Client: Which surface of the target does this nanobody cover? The target is the ATP-dependent Clp protease adaptor ClpS from Phycisphaerales.

Target sequence: MASTKTQTNPETSTDQPVPWNVVLLDDDEHSYEYVIRMMQELFGHSIERAFQIAKTVDTEGRVICLTTHKEHAELKRDQILAYGRDPIMEESKGSMSAIIEPAEFGGEDDDTTE

Starting nanobody: EVQLVESGGGTVQPGGSLRLSCEVSGTGIRIIFMGWDRQAPGKQRELVATIFSGGGIIYADSVKGRFAISRDKDKNTVYLEMNNLKPEDTAVYYCDVKYSRDGSPGAIESWGQGTQVTVSS

Co-folded model of the target and the binder:
């Protein structure tokens, strides 16, 4: 049986999974303390980073909590959605909102935020 | 618009104490949080302590148990009592305040000019 083998072909193709962002969305029913605690418990962020996340969501209405693979991002979003109401806010009736979205690296461009 | 009036810095020996204060001047403002960041030479600015309008407090791990933050609600003034000071605490300390104005949407975060704290033998 003859086999076809050696063929010199060009480069590797780079077919890599697109990273996904877990995005927390602001509302008026959750305190700074709630966001800080949630970021530490669900994401393991330091107190300083958790505070920065809380400031960003408060100021901009949204914040990226984590950038990761799609299945992991879906898990973390679901954890936010299941975290529960803010006990220090009488108006709080449930969890904050969250979504996932593909990371914004412009299609073909390489990544790496410094 | 508002002005932050910082005071209380200086030079102390290791193990010493200092009390920083920051008064937010202005009327018709509602404080969201007040606190302190610091920056040592050649290092990034880092959180020290923050007190929120609801009474919650956070501290950086490096100062927990040695520093105490408190607020005078009548004067919109935040205090940082710094005890058992170490050479590592040497930095410029910046008051960090977030507030809203009555009748205006949105909130503003402001930082003071900074107060030098030096801990040296």
């Amino acid at each position: 049986m003859a086999s076809t083998k050696t063929q010199t072909n060009p480069e590797t193709s780079t077919d890599q999974p697109v990273p996904w962002n877990v995005v927390l969305l602001d509302d008026d029913e959750h305190s700074y303390e709630y966001v800080i605690r949630m970021m530490q418990e669900l994401f393991g962020h330091s107190i300083e980073r958790a505070f920065q996340i809380a400031k960003t969501v408060d100021t901009e209405g949204r914040v990226i909590c984590l950038t990761t693979h799609k299945e992991h991002a879906e898990l973390k979003r679901d954890q936010i959605l299941a975290y529960g109401r803010d006990p220090i806010m009488e108006e709080s009736k449930g969890s904050m909102s969250a979504i996932i979205e593909p990371a914004e690296f412009g299609g073909e461009d390489d990544d790496t935020t410094e | 618009e508002v002005q932050l009036v910082e005071s209380g810095g200086g030079t102390v020996q290791p193990g010493g104490s200092l009390r920083l204060s920051c008064e937010v001047s202005g009327t018709g403002i509602r404080i969201i949080f007040m606190g302190w960041d610091r920056q040592a030479p050649g290092k990034q600015r880092e959180l020290v302590a923050t007190i929120f309008s609801g009474g919650g407090i956070i501290y950086a791990d490096s100062v927990k148990g040695r520093f105490a933050i408190s607020r005078d609600k009548d004067k919109n003034t935040v205090y940082l009592e710094m005890n058992n000071l170490k050479p590592e605490d040497t930095a410029v300390y910046y008051c960090d305040v977030k507030y809203s104005r009555d009748g205006s949407p949105g909130a503003i975060e402001s930082w003071g000019q900074g107060t030098q704290v030096t801990v040296s033998s």

Consultant: It covers a largely helical face. Target Y32, I36, I47 and F51 form a hydrophobic patch, bordered by polar E33, E48, K55, D58 and T59. The nanobody meets it with all three CDR loops and framework residue L47. Numbering runs sequentially along each chain, with no antibody scheme. Every structure and binding effect here, however believable, is computed rather than measured.

Client: What does the first round give, with Y to A at position 59 of the binder?

Consultant: Predicted affinity is essentially unchanged, so the starting design remains the running best. This CDR2 tyrosine only grazes target I47, and alanine does the same. The ring seems to contribute little to the interface.

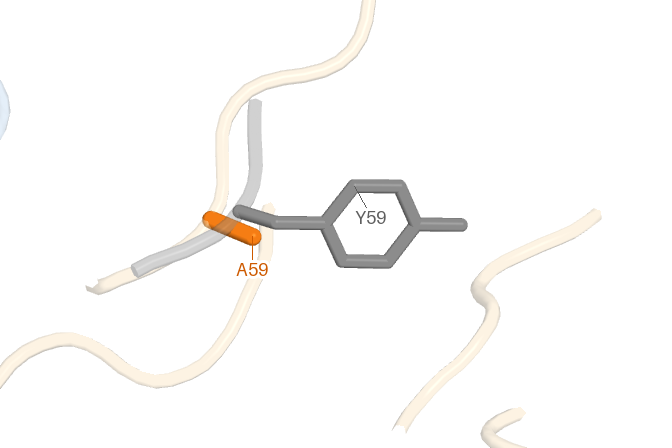
Y to A at position 59, with no target residue near enough to draw; close-ups show the old side chain in gray, the new in orange and target residues in blue. The close-ups each come from a single predicted structure, whose polar contacts are dashed; the description keeps to bonds found in a majority of the models.

Client: And F to V at position 52?

Consultant: Predicted affinity decreases sharply, and the mutation is dropped. In CDR2, F52 lies against target Y32, E33, I36 and F51. With valine, no reliable binding arrangement emerges, so there are no new contacts to inspect. A short, branched side chain probably cannot span those residues.

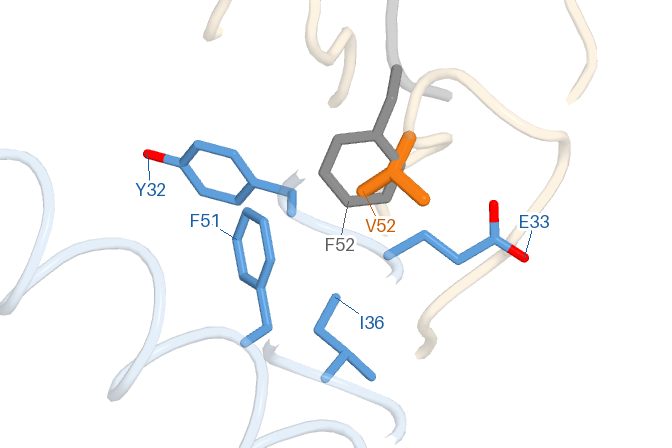
F to V at position 52, with target Y32, E33, I36 and F51.

Client: How about F to I at position 52?

Consultant: This variant is also far less likely to bind, by the model, and is set aside. Its placement on the target is again uncertain. Isoleucine is larger than valine and very hydrophobic, which suggests that the site needs the size or flat shape of the ring as well as its oiliness.

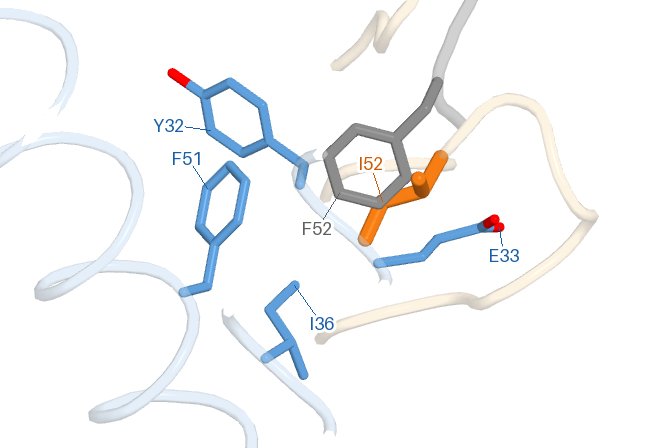
F to I at position 52, beside target Y32, E33, I36 and F51.

Client: What happens with G to D at position 56?

Consultant: It is strongly disfavored by the calculation, so glycine stays. The backbone of G56, in CDR2, makes a hydrogen bond to target E33, whereas the aspartate variant has no dependable modelled complex. Adding a side chain may crowd this close approach, and a negative one could also repel E33.

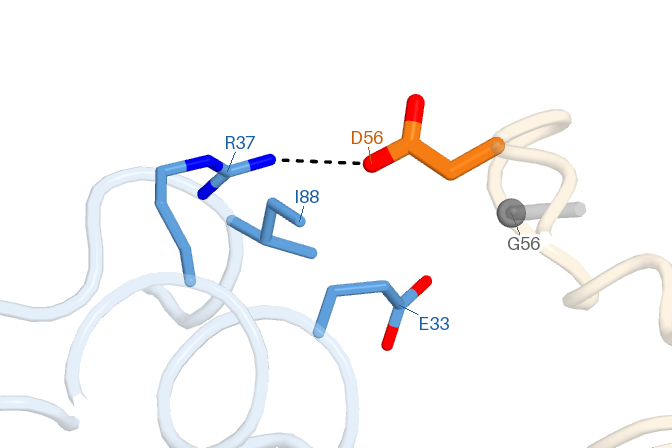
G to D at position 56, with target E33, R37 and I88.

Client: What about K to M at position 98, in CDR3?

Consultant: Predicted affinity increases, and this becomes the running best. The lysine forms hydrogen bonds with target Y32 and T59 and a salt bridge with D58. Methionine gives those up and rests against target K55 and T59, while binder A107 gains contact with D58. Plausibly, a neutral chain sits more comfortably beside the positive K55 and costs less to strip of water. A salt bridge is not automatically worth keeping.

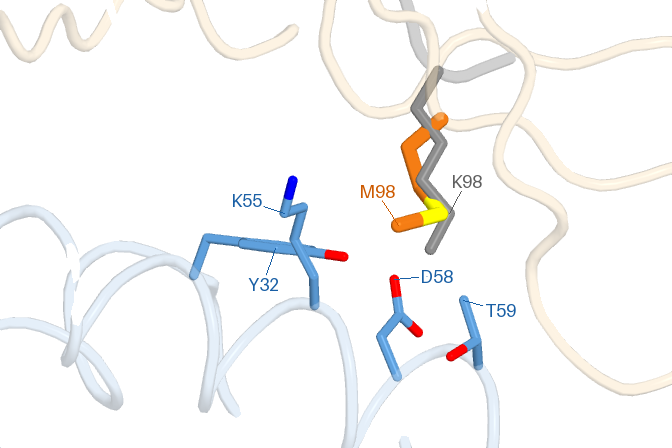
K to M at position 98, among target Y32, K55, D58 and T59.

Client: With M98 in place, what does I to S at position 32 do?

Consultant: The design is more likely to bind, by the model, and the running best now carries S32 and M98. This CDR1 position touches target Y32 with either side chain. The backbone hydrogen bond from binder G56 to target E33, seen in the starting design, also reappears. The smaller residue may let the loops settle better, though the contacts alone do not establish that.

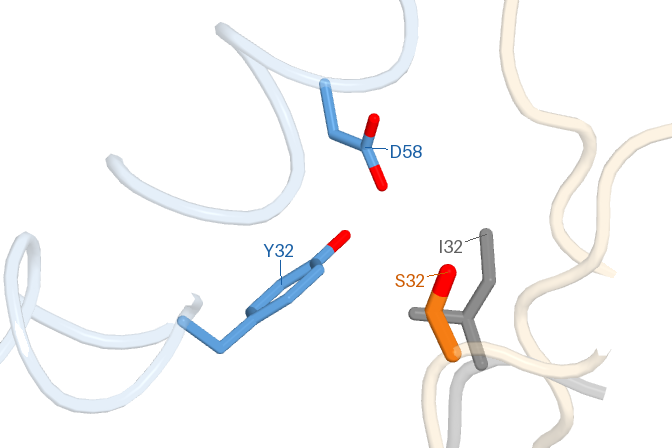
I to S at position 32, near target Y32 and D58.

Client: And its neighbor, F to R at position 33?

Consultant: Predicted affinity is much lower, and the running best stands. In that design, binder F33 nestles against target Y32, F51 and K55. The arginine variant cannot be placed with confidence. It likely loses the fit between aromatic rings, and it would bring a positive charge close to K55.

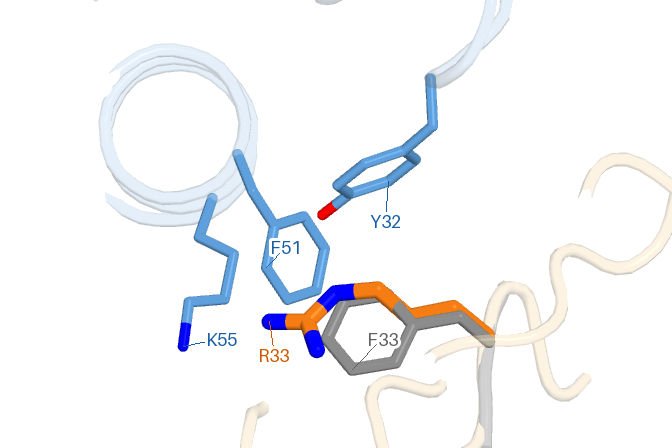
F to R at position 33, laid onto the earlier design's pose, with target Y32, F51 and K55.

Client: How does E to P at position 109 fare?

Consultant: The calculation has no real preference, so E109 is retained. This CDR3 glutamate leans on target K55 and forms a salt bridge with it, while proline merely brushes T59. The bridge appears dispensable, perhaps because binder D96 also pairs with K55.

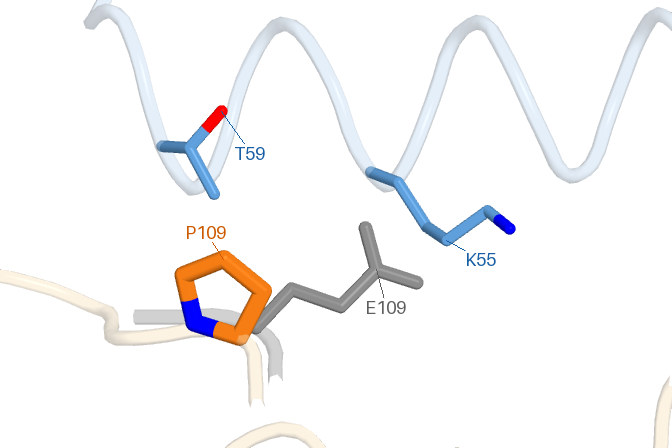
E to P at position 109, with target K55 and T59.

Client: What comes of G to Y at position 55 of the binder?

Consultant: Predicted affinity decreases, and the tyrosine is not kept. Both residues make only glancing contact with target E33, so the ring gains nothing and the contacts do not explain the loss. One possibility is that the CDR2 loop needs glycine's backbone freedom here.

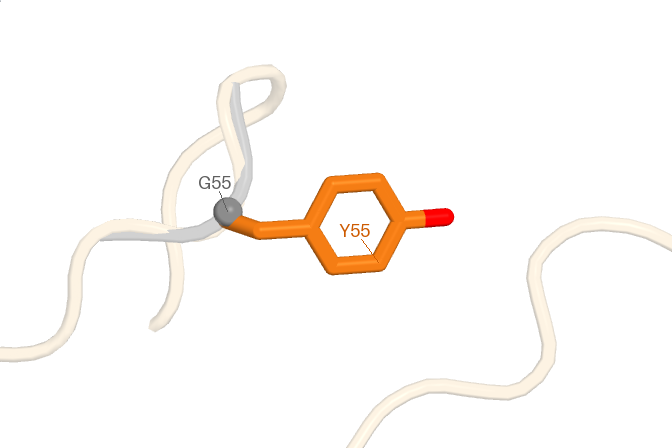
G to Y at position 55, with no target residue close enough to be drawn.

Client: And G to M at position 54?

Consultant: This mutation is favored by the calculation and joins S32 and M98 in the running best. Glycine here, in CDR2, hardly reaches target E33. Methionine extends to I88 and M89 in a target loop, and binder A107 gains a backbone-to-backbone hydrogen bond with target D58. The likely benefit is that a long, flexible, nonpolar chain covers hydrophobic surface that glycine leaves unused.

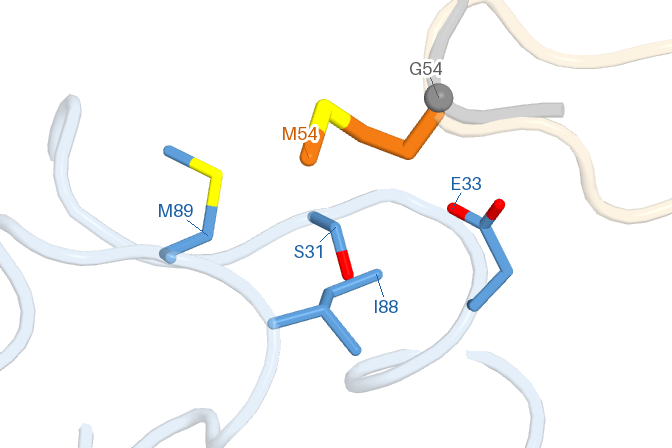
G to M at position 54, with target S31, E33, I88 and M89.

Client: On that design, what about F to N at position 52?

Consultant: Predicted affinity falls steeply, so F52 stays. The ring's contacts with target Y32, E33, I36 and F51 give way to a complex too uncertain to read. Asparagine has a flat end but is small and polar, so it presumably cannot cover this hydrophobic patch.

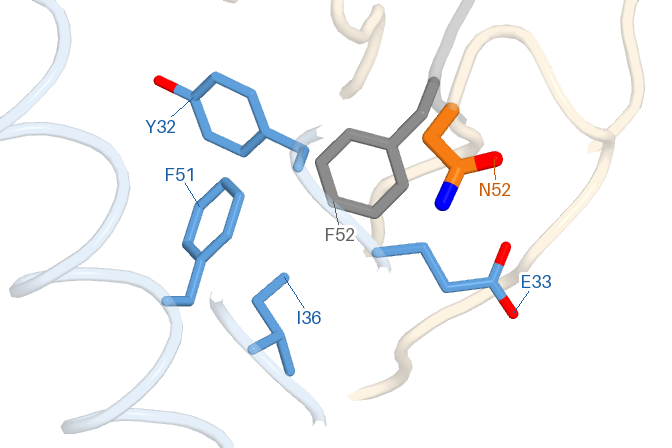
F to N at position 52, with target Y32, E33, I36 and F51.

Client: What does D to G at position 102 change?

Consultant: The design is about as likely to bind, by the model, and the running best keeps its aspartate. Neither residue at this CDR3 position has a lasting contact with the target, which fits the lack of effect.

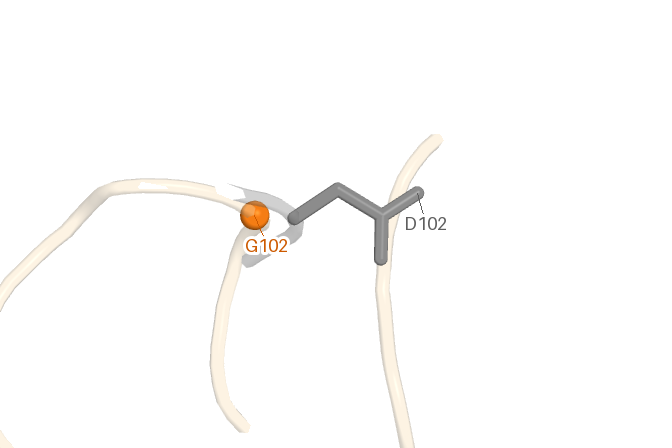
D to G at position 102, with no target residue within drawing range.

Client: How about I to V at position 58?

Consultant: Predicted affinity is lower, and isoleucine is retained. Binder I58, in CDR2, touches target I47 and F51. Valine, shorter by a carbon, keeps I47 but loses F51. Reaching across that hydrophobic surface seems to matter.

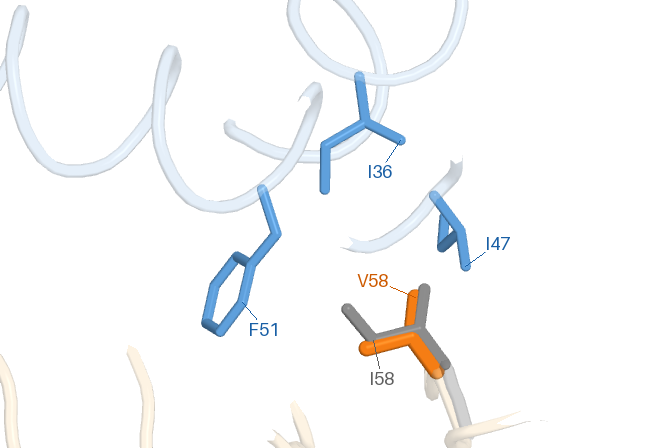
I to V at position 58, with target I36, I47 and F51.

Client: And F to L at position 33?

Consultant: The calculation disfavors it heavily, so it is not carried forward. Leucine still meets target Y32 and F51 but loses the ring's contact with K55. Binder S32 also parts from target Y32, although M98 picks up D58. I infer that leucine fills the space less completely and lets the neighboring residues shift.

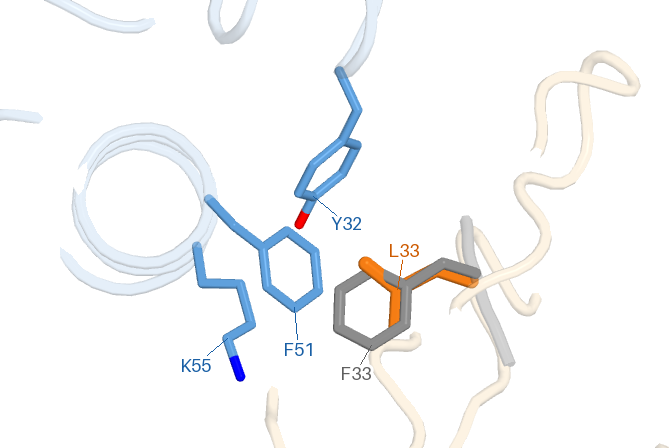
F to L at position 33, with target Y32, F51 and K55.

Client: What about F to I at position 33?

Consultant: Predicted affinity again decreases greatly, leaving the running best as it is. Where phenylalanine meets target Y32, F51 and K55, isoleucine yields no trustworthy arrangement. Taken with leucine and arginine, this points to a need for the aromatic ring, since neither an aliphatic chain nor a long charged one replaces it.

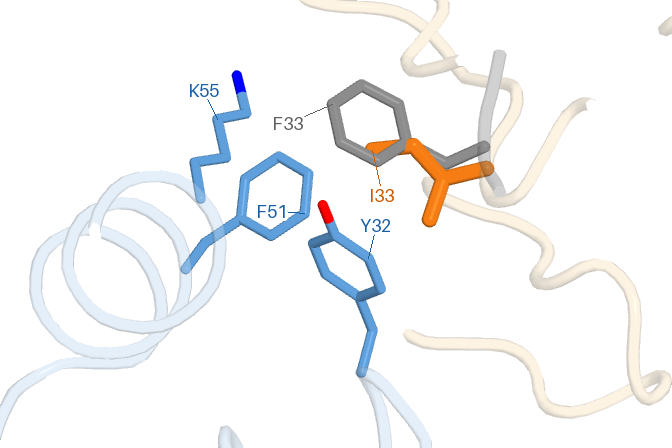
F to I at position 33, beside target Y32, F51 and K55.

Client: What is the result of F to D at position 52?

Consultant: The variant is much less likely to bind, by the model, and is discarded. Aspartate forms hydrogen bonds to the backbone of target Y32 and E33 and still touches Y32, but loses I36 and F51.

The surrounding contacts shift too. Binder S32 trades target Y32 for a hydrogen bond to D58, binder L47 moves from target E48 to I47, and M54 loses target I88. Binder E46 also comes close to the like charge of target E48. The new hydrogen bonds apparently cannot make up for the missing ring.

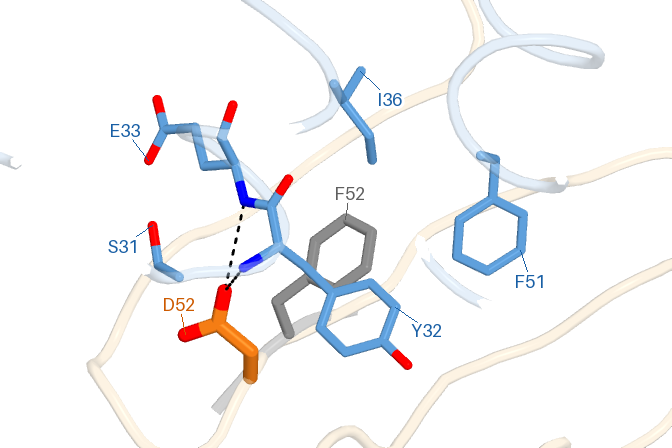
F to D at position 52, with target S31, Y32, E33, I36 and F51.

Client: And G to S at position 56?

Consultant: It is disfavored by the calculation, so G56 remains. Serine touches target E33 and makes a hydrogen bond to it, in place of glycine's backbone bond. Elsewhere, binder M54 loses target M89, and A107 loses its backbone hydrogen bond with target D58. Even a small side chain may nudge the binder out of position, which would fit the aspartate result too.

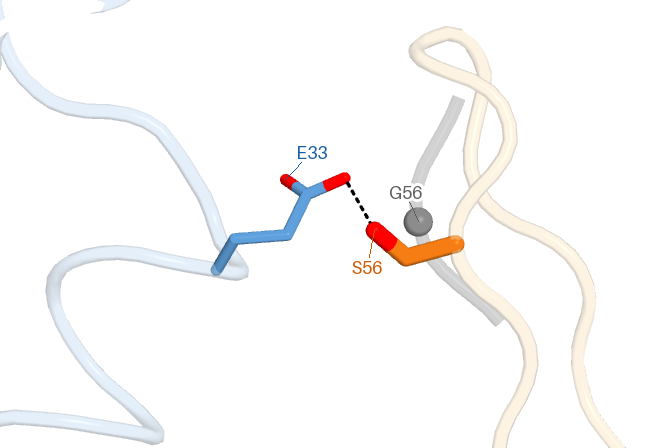
G to S at position 56, with target E33.

Client: What happens with I to E at position 58?

Consultant: Predicted affinity is far lower, and the mutation is left out. Isoleucine's contacts with target I47 and F51 shrink to a faint touch on I47. Binder L47 loses target E48, and binder D96 loses its salt bridge with target K55. Like valine, glutamate gives up F51, and placing a charge on a hydrophobic surface probably adds to the cost.

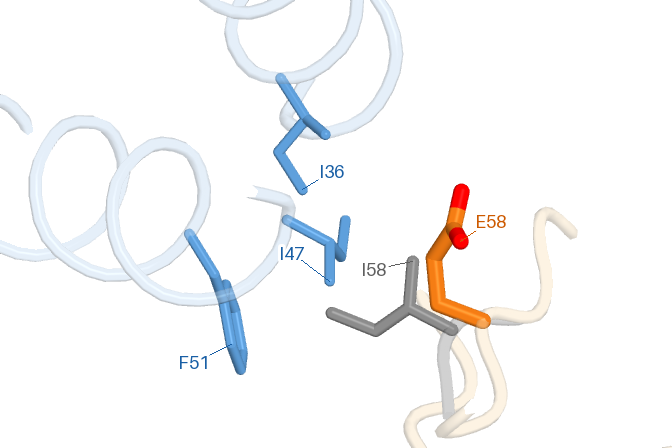
I to E at position 58, with target I36, I47 and F51.

Client: Which design comes out best overall?

Consultant: The one combining K to M at position 98, I to S at position 32 and G to M at position 54. Its predicted affinity is much higher than that of the starting design, and its interface is modelled with confidence.

Final sequence: EVQLVESGGGTVQPGGSLRLSCEVSGTGIRISFMGWDRQAPGKQRELVATIFSMGGIIYADSVKGRFAISRDKDKNTVYLEMNNLKPEDTAVYYCDVMYSRDGSPGAIESWGQGTQVTVSS

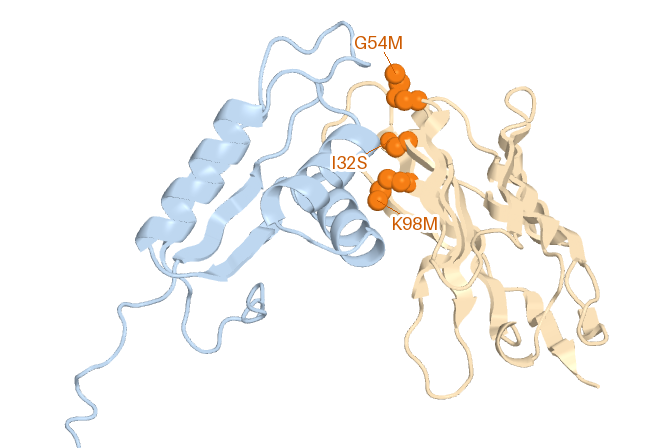
The whole final complex, with the target in pale blue, the binder in pale orange and side chains that differ from the start as orange spheres.

Client: So what does this target want from a binder?

Consultant: The predictions favor a hydrophobic core, with binder F33 and F52 against target Y32 and F51, and I58 reaching both target I47 and F51. Binder L47 and T50 also touch F51, though neither is varied here.

Around that core, they favor methionine at 54 to reach target I88 and M89, methionine over lysine at 98 beside target K55 and T59, and serine over isoleucine at 32. Glycine is preferred at 56, where the backbone bonds to target E33, and over tyrosine at 55. Binder D96 and E109 pair with target K55, but 109 tolerates the substitution tried, as do 59 and 102.

By these predictions, avoid replacing either core ring with an aliphatic or polar side chain, shortening I58, or putting charge at 33, 52, 56 or 58. On this surface, well-fitted nonpolar contact appears to count for more than an added hydrogen bond.